Designing a minibinder against the DNA sulfur modification protein DndE

The binder covers a largely helical surface of DndE from Candidatus Thiosymbion oneisti, where hydrophobic side chains lie among arginines, a histidine and a tyrosine. The structures and binding outcomes described here are all computer predictions, not measurements.

Target sequence: MKPPVDHIRISSKGKETLIKLKKRTGIAHWNQLCRLALCRSLHLATKPTLPGPLDTAIEIDWKTFAGQYDSIFSALLLIRASRDGVRVDSPEELTSYVRAHLERGISTLNSIKALGDVVVQQVRI

Starting binder, 63 residues: MDEIFKIFKSKGGFKKVPPSILKFLKKGVKKIKKTKDPKKKKELKDEVLKEITELMMKLILNE

Backbone model:
């Protein structure tokens, strides 16, 4: 089965946030931060949306981004896209959907002070 | 939730899913199958998906 997208793509604004996060957290790799961002966005019940066209400042192929989480990220994205009314057979809609999740997730990471807060700050019941 | 297992099979099987994720998901699906109230069943599905993202973040942080 092919991945939901061939690459993940992050805007210039998203990149600026990730740079600050790398310094604040000590995380060395873009892929680890992007994985956390996707999880934080998928944790939210609402459909993410993009406000308009975005540039691309960071591009990571899916396999490098996903690593050992390829199957689970693919499943979560497809299930959530379907629930959110996104056409999972449309590469264009899936690409926009995944981009929206990543940009929202990066934005939510900007508010945490330490790595230990990544899970807790989204408040579990 | 059978859709999630179908996707796993299409991506090379359950061996490529982190074991802690797979264990949790199997327990959640079992609970969902035992739940008869459609509204409560939907709430449980949503809870399982949320908890999977939390577990994933913990795994990613421990890389």
């Amino acid at each position: 089965m092919k991945p939901p997208v061939d690459h993940i793509r992050i805007s210039s604004k998203g990149k600026e946030t990730l740079i600050k996060l790398k310094k604040r957290t000590g995380i060395a790799h873009w892929n680890q931060l992007c994985r956390l961002a996707l999880c934080r966005s998928l944790h939210l019940a609402t459909k993410p949306t993009l406000p308009g066209p975005l540039d691309t400042a960071i591009e990571i192929d899916w396999k490098t981004f996903a690593g050992q989480y390829d199957s689970i990220f693919s499943a979560l994205l497809l299930i959530r896209a379907s629930r959110d009314g996104v056409r999972v057979d449309s590469p264009e809609e899936l690409t926009s959907y995944v981009r929206a999740h990543l940009e929202r997730g990066i934005s939510t990471l900007n508010s945490i002070k330490a790595l230990g807060d990544v899970v807790v700050q989204q408040v579990r019941i | 939730m059978d859709e999630i297992f179908k996707i796993f099979k299409s991506k090379g099987g359950f061996k490529k899913v982190p074991p802690s994720i797979l264990k949790f998901l199997k327990k959640g699906v079992k609970k969902i199958k035992k739940t008869k109230d459609p509204k409560k069943k939907k709430e449980l599905k949503d809870e399982v998906l949320k908890e999977i993202t939390e577990l994933m973040m913990k795994l990613i942080l421990n890389e």

The binder's third helix supplies most of the initial contacts. Each step changes the binder and is compared with the working design, the best so far.

1. With p.Ser10Lys + p.Leu49Glu + p.Met57Ile + p.Lys58Glu, the complex is predicted to form less readily. Binder Glu49 gains a salt bridge to target Arg83, but position 10 releases target Met1 and position 58 releases target Val119. The shorter, branched Ile57 no longer reaches target Leu36 or Arg40. These losses probably outweigh the new charge pair.

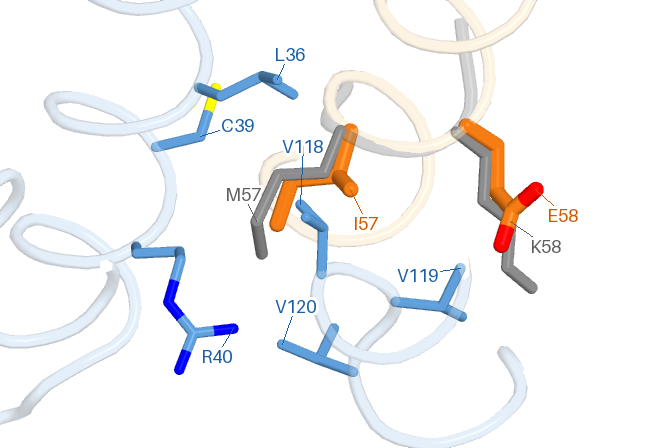
Binder p.Met57Ile + p.Lys58Glu near target Leu36, Arg40 and Val119, with old side chains gray, new ones orange and target residues blue. In every panel, a dashed line is a polar contact in that particular model; the text goes by what most predictions agree on, which may be fewer bonds.

2. The predicted effect of p.Lys16Leu + p.Lys50Leu + p.Met57Asn + p.Glu63Thr on binding is strongly detrimental. No reliable pose emerges, so the new contacts are unknown. Plausibly, polar Asn57 suits the hydrophobic patch around target Leu36 and Val118 poorly, while Thr63 cannot replace the salt bridge from binder Glu63 to target Arg35.

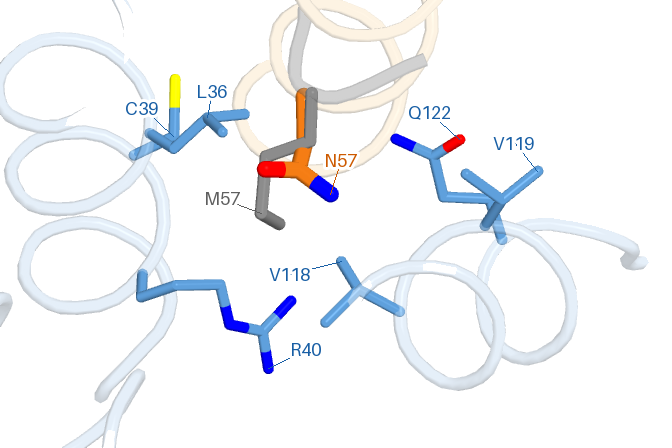
Binder p.Met57Asn with target Leu36, Cys39, Arg40 and Val118.

3. If p.Lys11Gly + p.Glu51Leu + p.Ile52Val + p.Met56Leu is applied, binding is expected to stay about flat. Binder Leu56 keeps methionine's partners, target Cys39, Tyr69, Ile72 and Phe73, while Val52 retains target Leu76 but loses Ile72. Gly11 gives up a salt bridge to target Asp70, which therefore seems dispensable. The starting design stays.

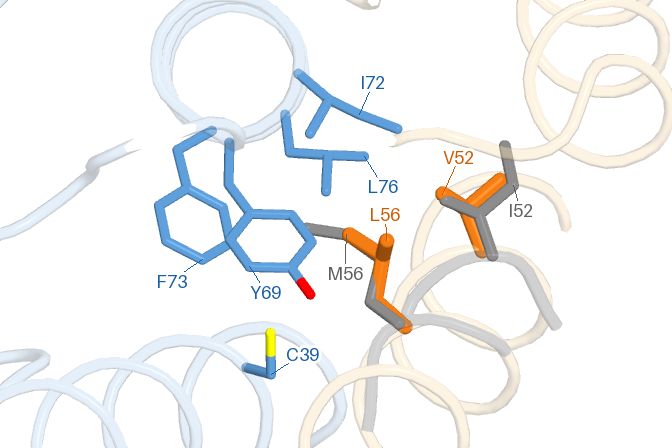
Binder p.Met56Leu + p.Ile52Val beside target Tyr69, Ile72, Phe73 and Leu76.

4. The computed verdict on p.Ile4Ala + p.Met57Leu + p.Leu59Ala is reduced binding. Binder Leu57 and Ala59 keep their predecessors' partners, but Ala4 leaves target Ala75 and only grazes Ile79. Binder Ile7 also loses packing, so a looser first helix may be responsible.

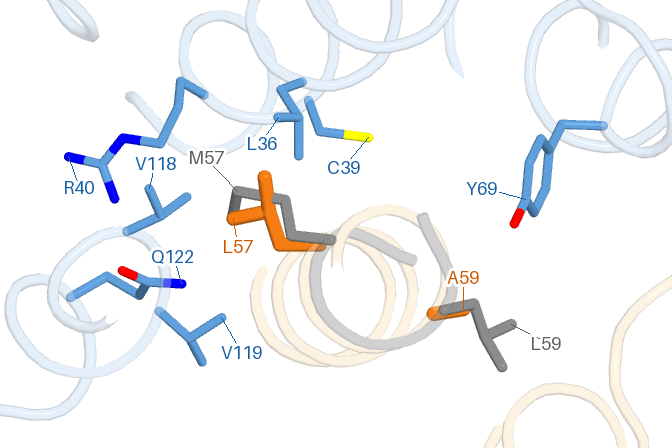
Binder p.Met57Leu + p.Leu59Ala near target Leu36, Tyr69 and Val118.

5. After p.Val17Phe + p.Ile21Leu + p.Glu54Asp, the complex is expected to form less readily. The shorter binder Asp54 still hydrogen-bonds to target His43 but no longer packs against it. Binder Leu21 loses target Ile72, and Phe17 finds no lasting partner. Thinner packing is a possible cause.

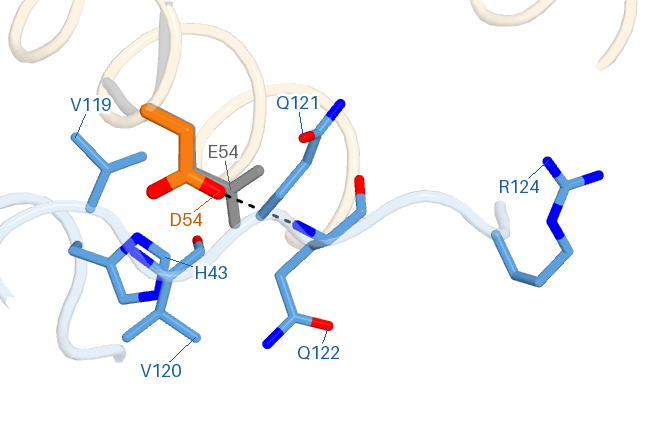
Binder p.Glu54Asp beside target His43 and Val119.

6. The modelled effect of p.Ile7Met + p.Lys45Gln + p.Ile52Val on binding is favorable. In the first helix, binder Met7 trades target Leu78 for Ser71. Binder Gln45 packs against target Ile79 and Arg83 and hydrogen-bonds to Ser82, where lysine made no stable contact. Val52 again keeps target Leu76. No change can be credited alone, and all three enter the working design.

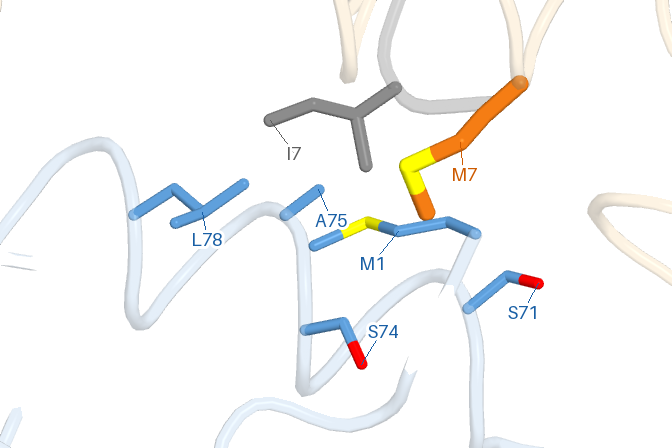
Binder p.Ile7Met among target Met1, Ser71, Ala75 and Leu78.

7. If p.Gly13Asp + p.Val17Ile + p.Gln45Lys is applied, predicted binding holds roughly level. Binder Asp13 loses a backbone hydrogen bond to target Ser71, while Ile17 adds target Tyr69. The restored Lys45 makes the same contacts as glutamine, suggesting that they do not require an amide. None of these changes is kept.

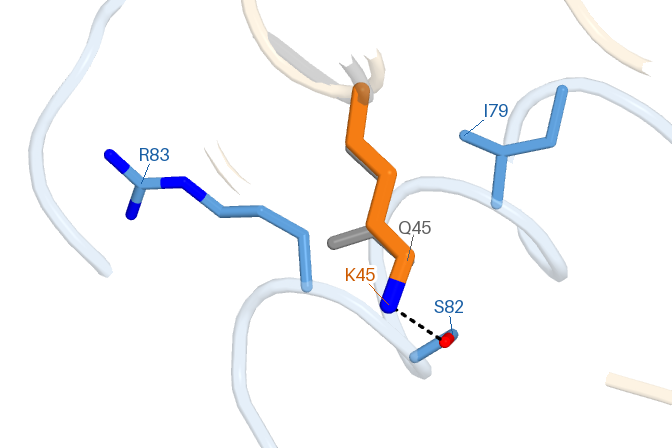
Binder p.Gln45Lys beside target Ile79, Ser82 and Arg83.

8. The computed verdict on p.Leu22Met + p.Val29Ile + p.Leu49Val + p.Thr53Ser is improved binding. In the second helix, the longer Met22 and Ile29 reach target Ile72 and Ile79, respectively. In the third, Val49 exchanges target Leu76 for Leu42, and Ser53 keeps target Cys39, Leu42 and His43. Longer side chains on one helix and smaller ones on the other may let both settle against the target. All four join the working design.

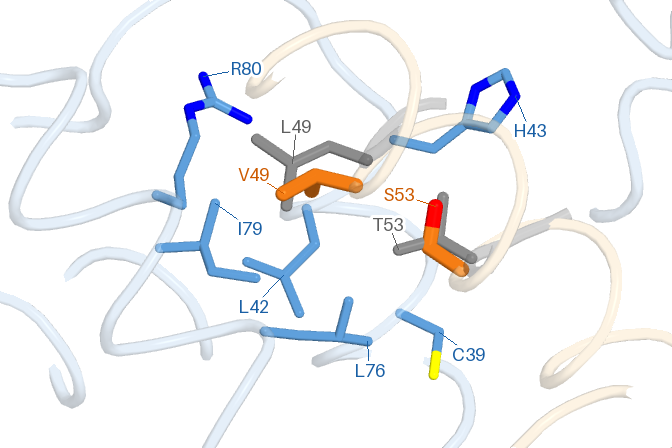
Binder p.Thr53Ser + p.Leu49Val against target Cys39, Leu42, His43, Leu76 and Ile79.

9. With p.Lys16Arg + p.Ile21Asn + p.Lys42Thr + p.Ser53Thr, the complex is predicted to form much less readily. The contacts do not explain this: binder positions 16, 42 and 53 keep their partners, and Asn21 loses only a marginal touch on target Ile72. Asparagine, which is polar and poor at forming helices, might unsettle the binder's second helix.

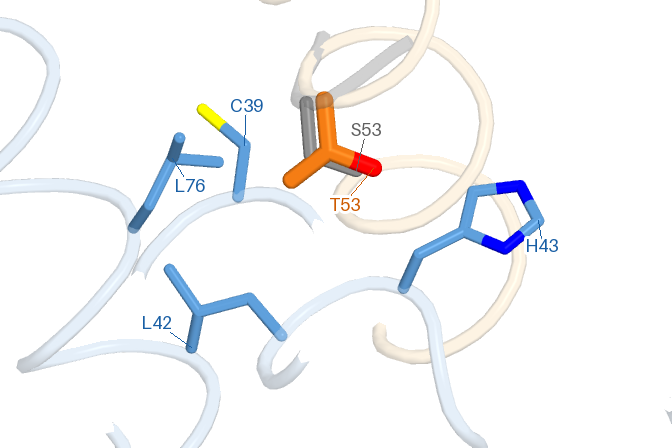
Binder p.Ser53Thr beside target Cys39, Leu42 and His43.

10. The predicted effect of p.Phe14Arg + p.Pro18Ile + p.Lys42Ala on binding is roughly neutral. Binder Ala42 removes a positive charge near target Arg83 and forms a backbone hydrogen bond to it. Binder Ile18 gains target Gln68 and Tyr69, but Val17 loses its packing, so gains and losses may cancel. The working design stands.

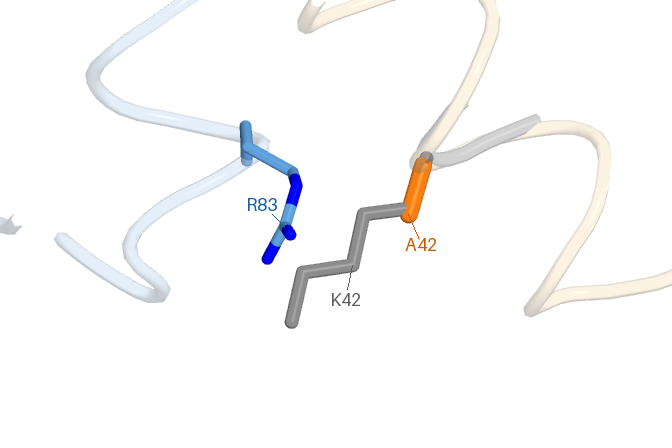
Binder p.Lys42Ala next to target Arg83.

11. If p.Glu47Tyr + p.Met57Phe + p.Ile60Tyr is applied, binding is expected to fall sharply. Binder Phe57 reaches target Leu109 but loses His43, Val118 and Val119. Tyr60 adds target Phe73, Tyr47 has no stable partner, and the binder shifts position. Rigid rings may fit poorly where methionine and isoleucine sat.

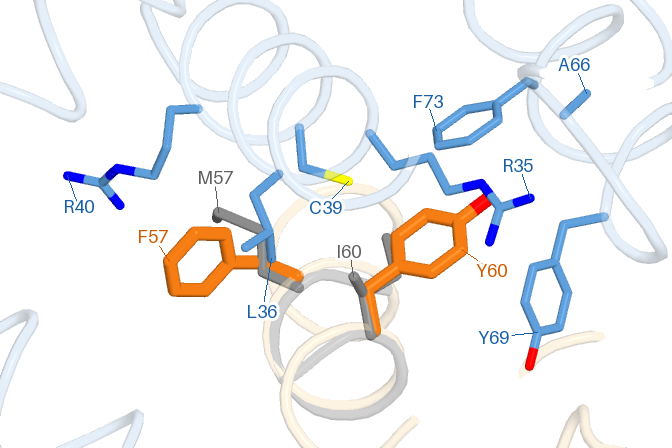
Binder p.Ile60Tyr + p.Met57Phe among target Arg35, Leu36, Arg40, Tyr69 and Phe73.

12. The computed verdict on p.Phe8Ile + p.Pro18Ile + p.Lys50Gly is essentially unchanged binding. Binder Ile18 takes over target Tyr69 and Ile72 from Val17, apparently an even exchange. Gly50 all but loses target His43, and position 8 remains without a lasting contact. Nothing is carried forward.

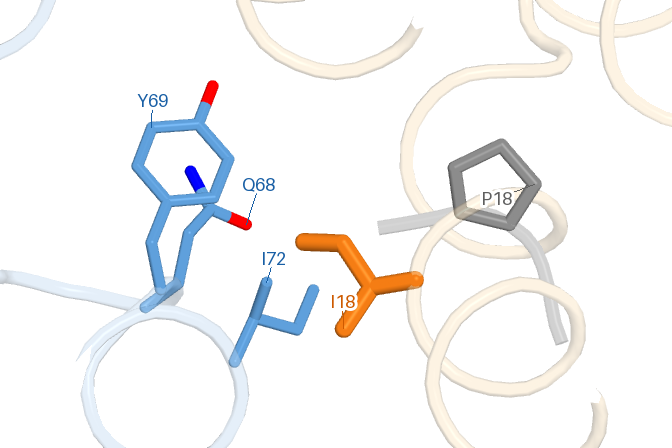
Binder p.Pro18Ile beside target Gln68, Tyr69 and Ile72.

13. After p.Leu25Glu + p.Lys42Ile + p.Lys58Phe + p.Glu63Tyr, the complex is expected to form far less readily. Binder Glu25 puts a charge against hydrophobic target Ile72 and loses Ala75. Phe58 releases target Val119, and Tyr63 forfeits both the salt bridge to target Arg35 and the hydrogen bond to Tyr69. Any of these could contribute.

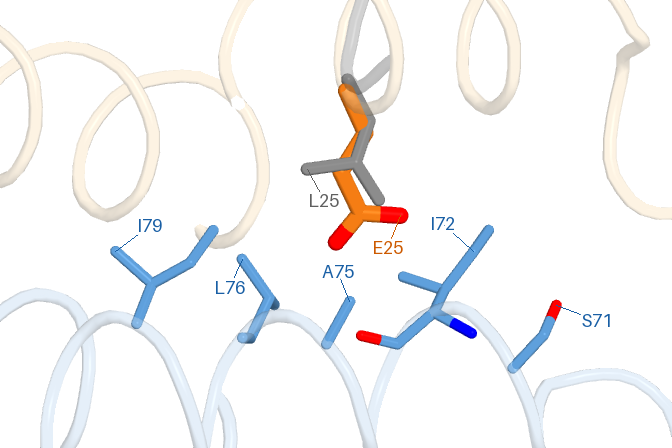
Binder p.Leu25Glu near target Ile72 and Ala75.

14. The modelled effect of p.Gln45Phe + p.Val48Ile + p.Ile60Trp on binding is severely detrimental. Binder Trp60 adds target Cys39 and Phe73 and hydrogen-bonds to Tyr69, but loses the backbone hydrogen bond to Gln32. Phe45 leaves target Arg83. The pose moves, and binder Met22 and Leu25 lose target Ile72, so local gains may come at the expense of the overall fit.

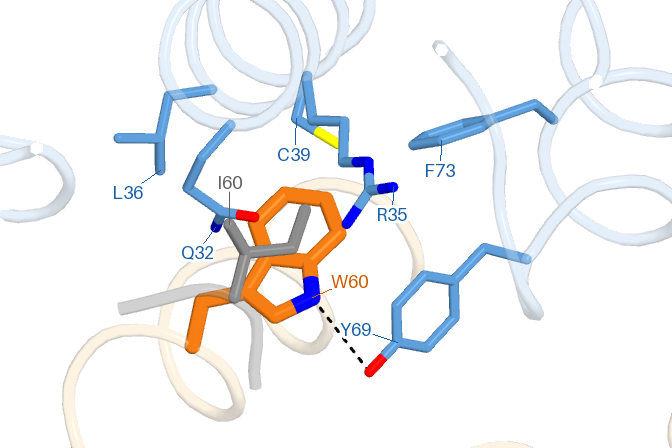
Binder p.Ile60Trp among target Gln32, Cys39, Tyr69 and Phe73.

15. If p.Phe5Leu + p.Ile29Val + p.Gln45Ser + p.Ile60Phe is applied, predicted binding drops steeply. The smaller binder Val29 and Ser45 withdraw from target Ile79, and Phe60 loses the bond to target Gln32. Like tyrosine and tryptophan at position 60, phenylalanine reaches target Phe73 in a displaced pose. This suggests that rings are too bulky here, although none is tested alone.

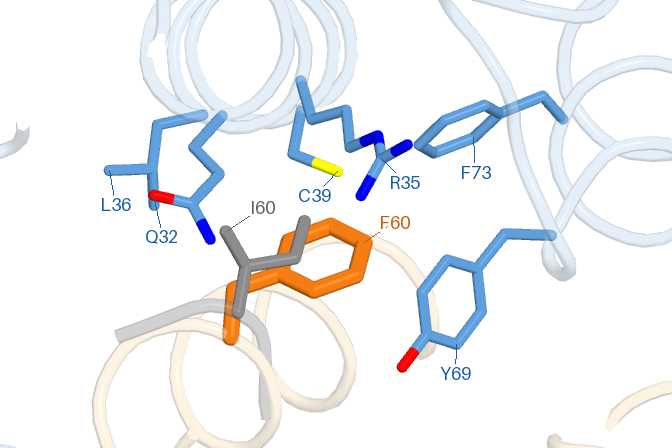
Binder p.Ile60Phe among target Gln32, Leu36, Tyr69 and Phe73.

16. The computed verdict on p.Ser10Glu + p.Pro18Ile + p.Lys50Gly is little change in binding. As in step 12, binder Ile18 replaces Val17 on target Tyr69 and Ile72, while Gly50 scarcely reaches target His43. Position 10 has no stable partner before or after. The working design is retained.

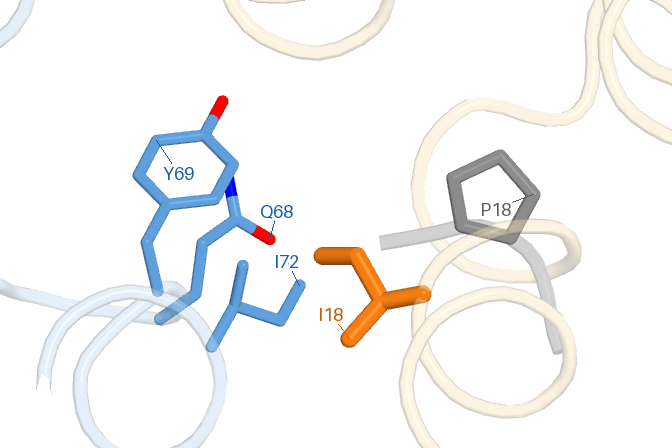
Binder p.Pro18Ile with target Gln68, Tyr69 and Ile72.

17. With p.Leu25Gly + p.Lys50Thr + p.Met56Ile + p.Lys58Asp, the complex is predicted to form much less readily. Binder Ile56 adds target Cys39 and Phe73, but Gly25 abandons target Ile72 and Ala75, Asp58 leaves target Val119, and the pose shifts. Glycine removes a hydrophobic side chain and may also weaken the second helix.

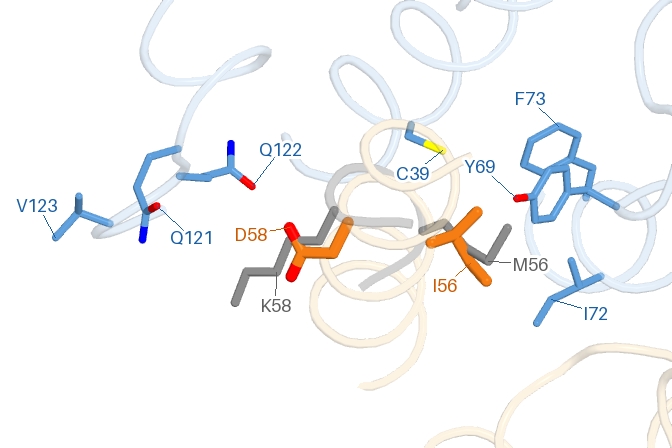
Binder p.Met56Ile + p.Lys58Asp with target Cys39, Tyr69, Phe73 and Gln122.

The best design is that of step 8, carrying p.Ile7Met + p.Leu22Met + p.Val29Ile + p.Lys45Gln + p.Leu49Val + p.Ile52Val + p.Thr53Ser. It is predicted to bind far better than the starting design, and its interface is modelled with confidence.

Final sequence: MDEIFKMFKSKGGFKKVPPSIMKFLKKGIKKIKKTKDPKKKKELQDEVVKEVSELMMKLILNE

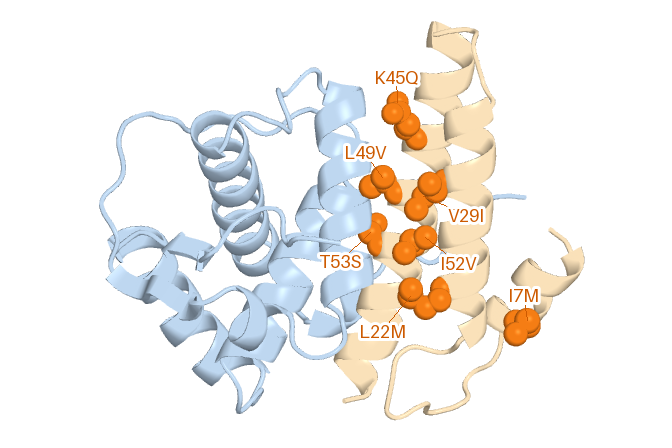
The final complex, with the target pale blue, the binder pale orange and side chains that differ from the start as orange spheres.

Because changes come in groups, the preferences at single positions are inferences. The predictions favor aliphatic side chains at binder positions 22, 25 and 29, covering target Ile72, Ala75 and Ile79, together with compact residues at 49, 52 and 53 against target Leu42, His43 and Leu76. Further along the third helix, they favor methionine or leucine at 56 on target Tyr69 and Ile72, flexible Met57 between target Leu36 and Val119, and Ile60 and Leu61 on target Leu36. Binder Asp46 and Glu63 pair with target Arg83 and Arg35, respectively, and Lys58 rests on target Val119.

The predictions disfavor aromatic rings at binder position 60, charge or glycine at 25, and asparagine at 21. Every replacement of binder Met57, Lys58 or Glu63 also belongs to a design with weaker predicted binding. Added contacts appear useful only when the binder keeps its overall fit.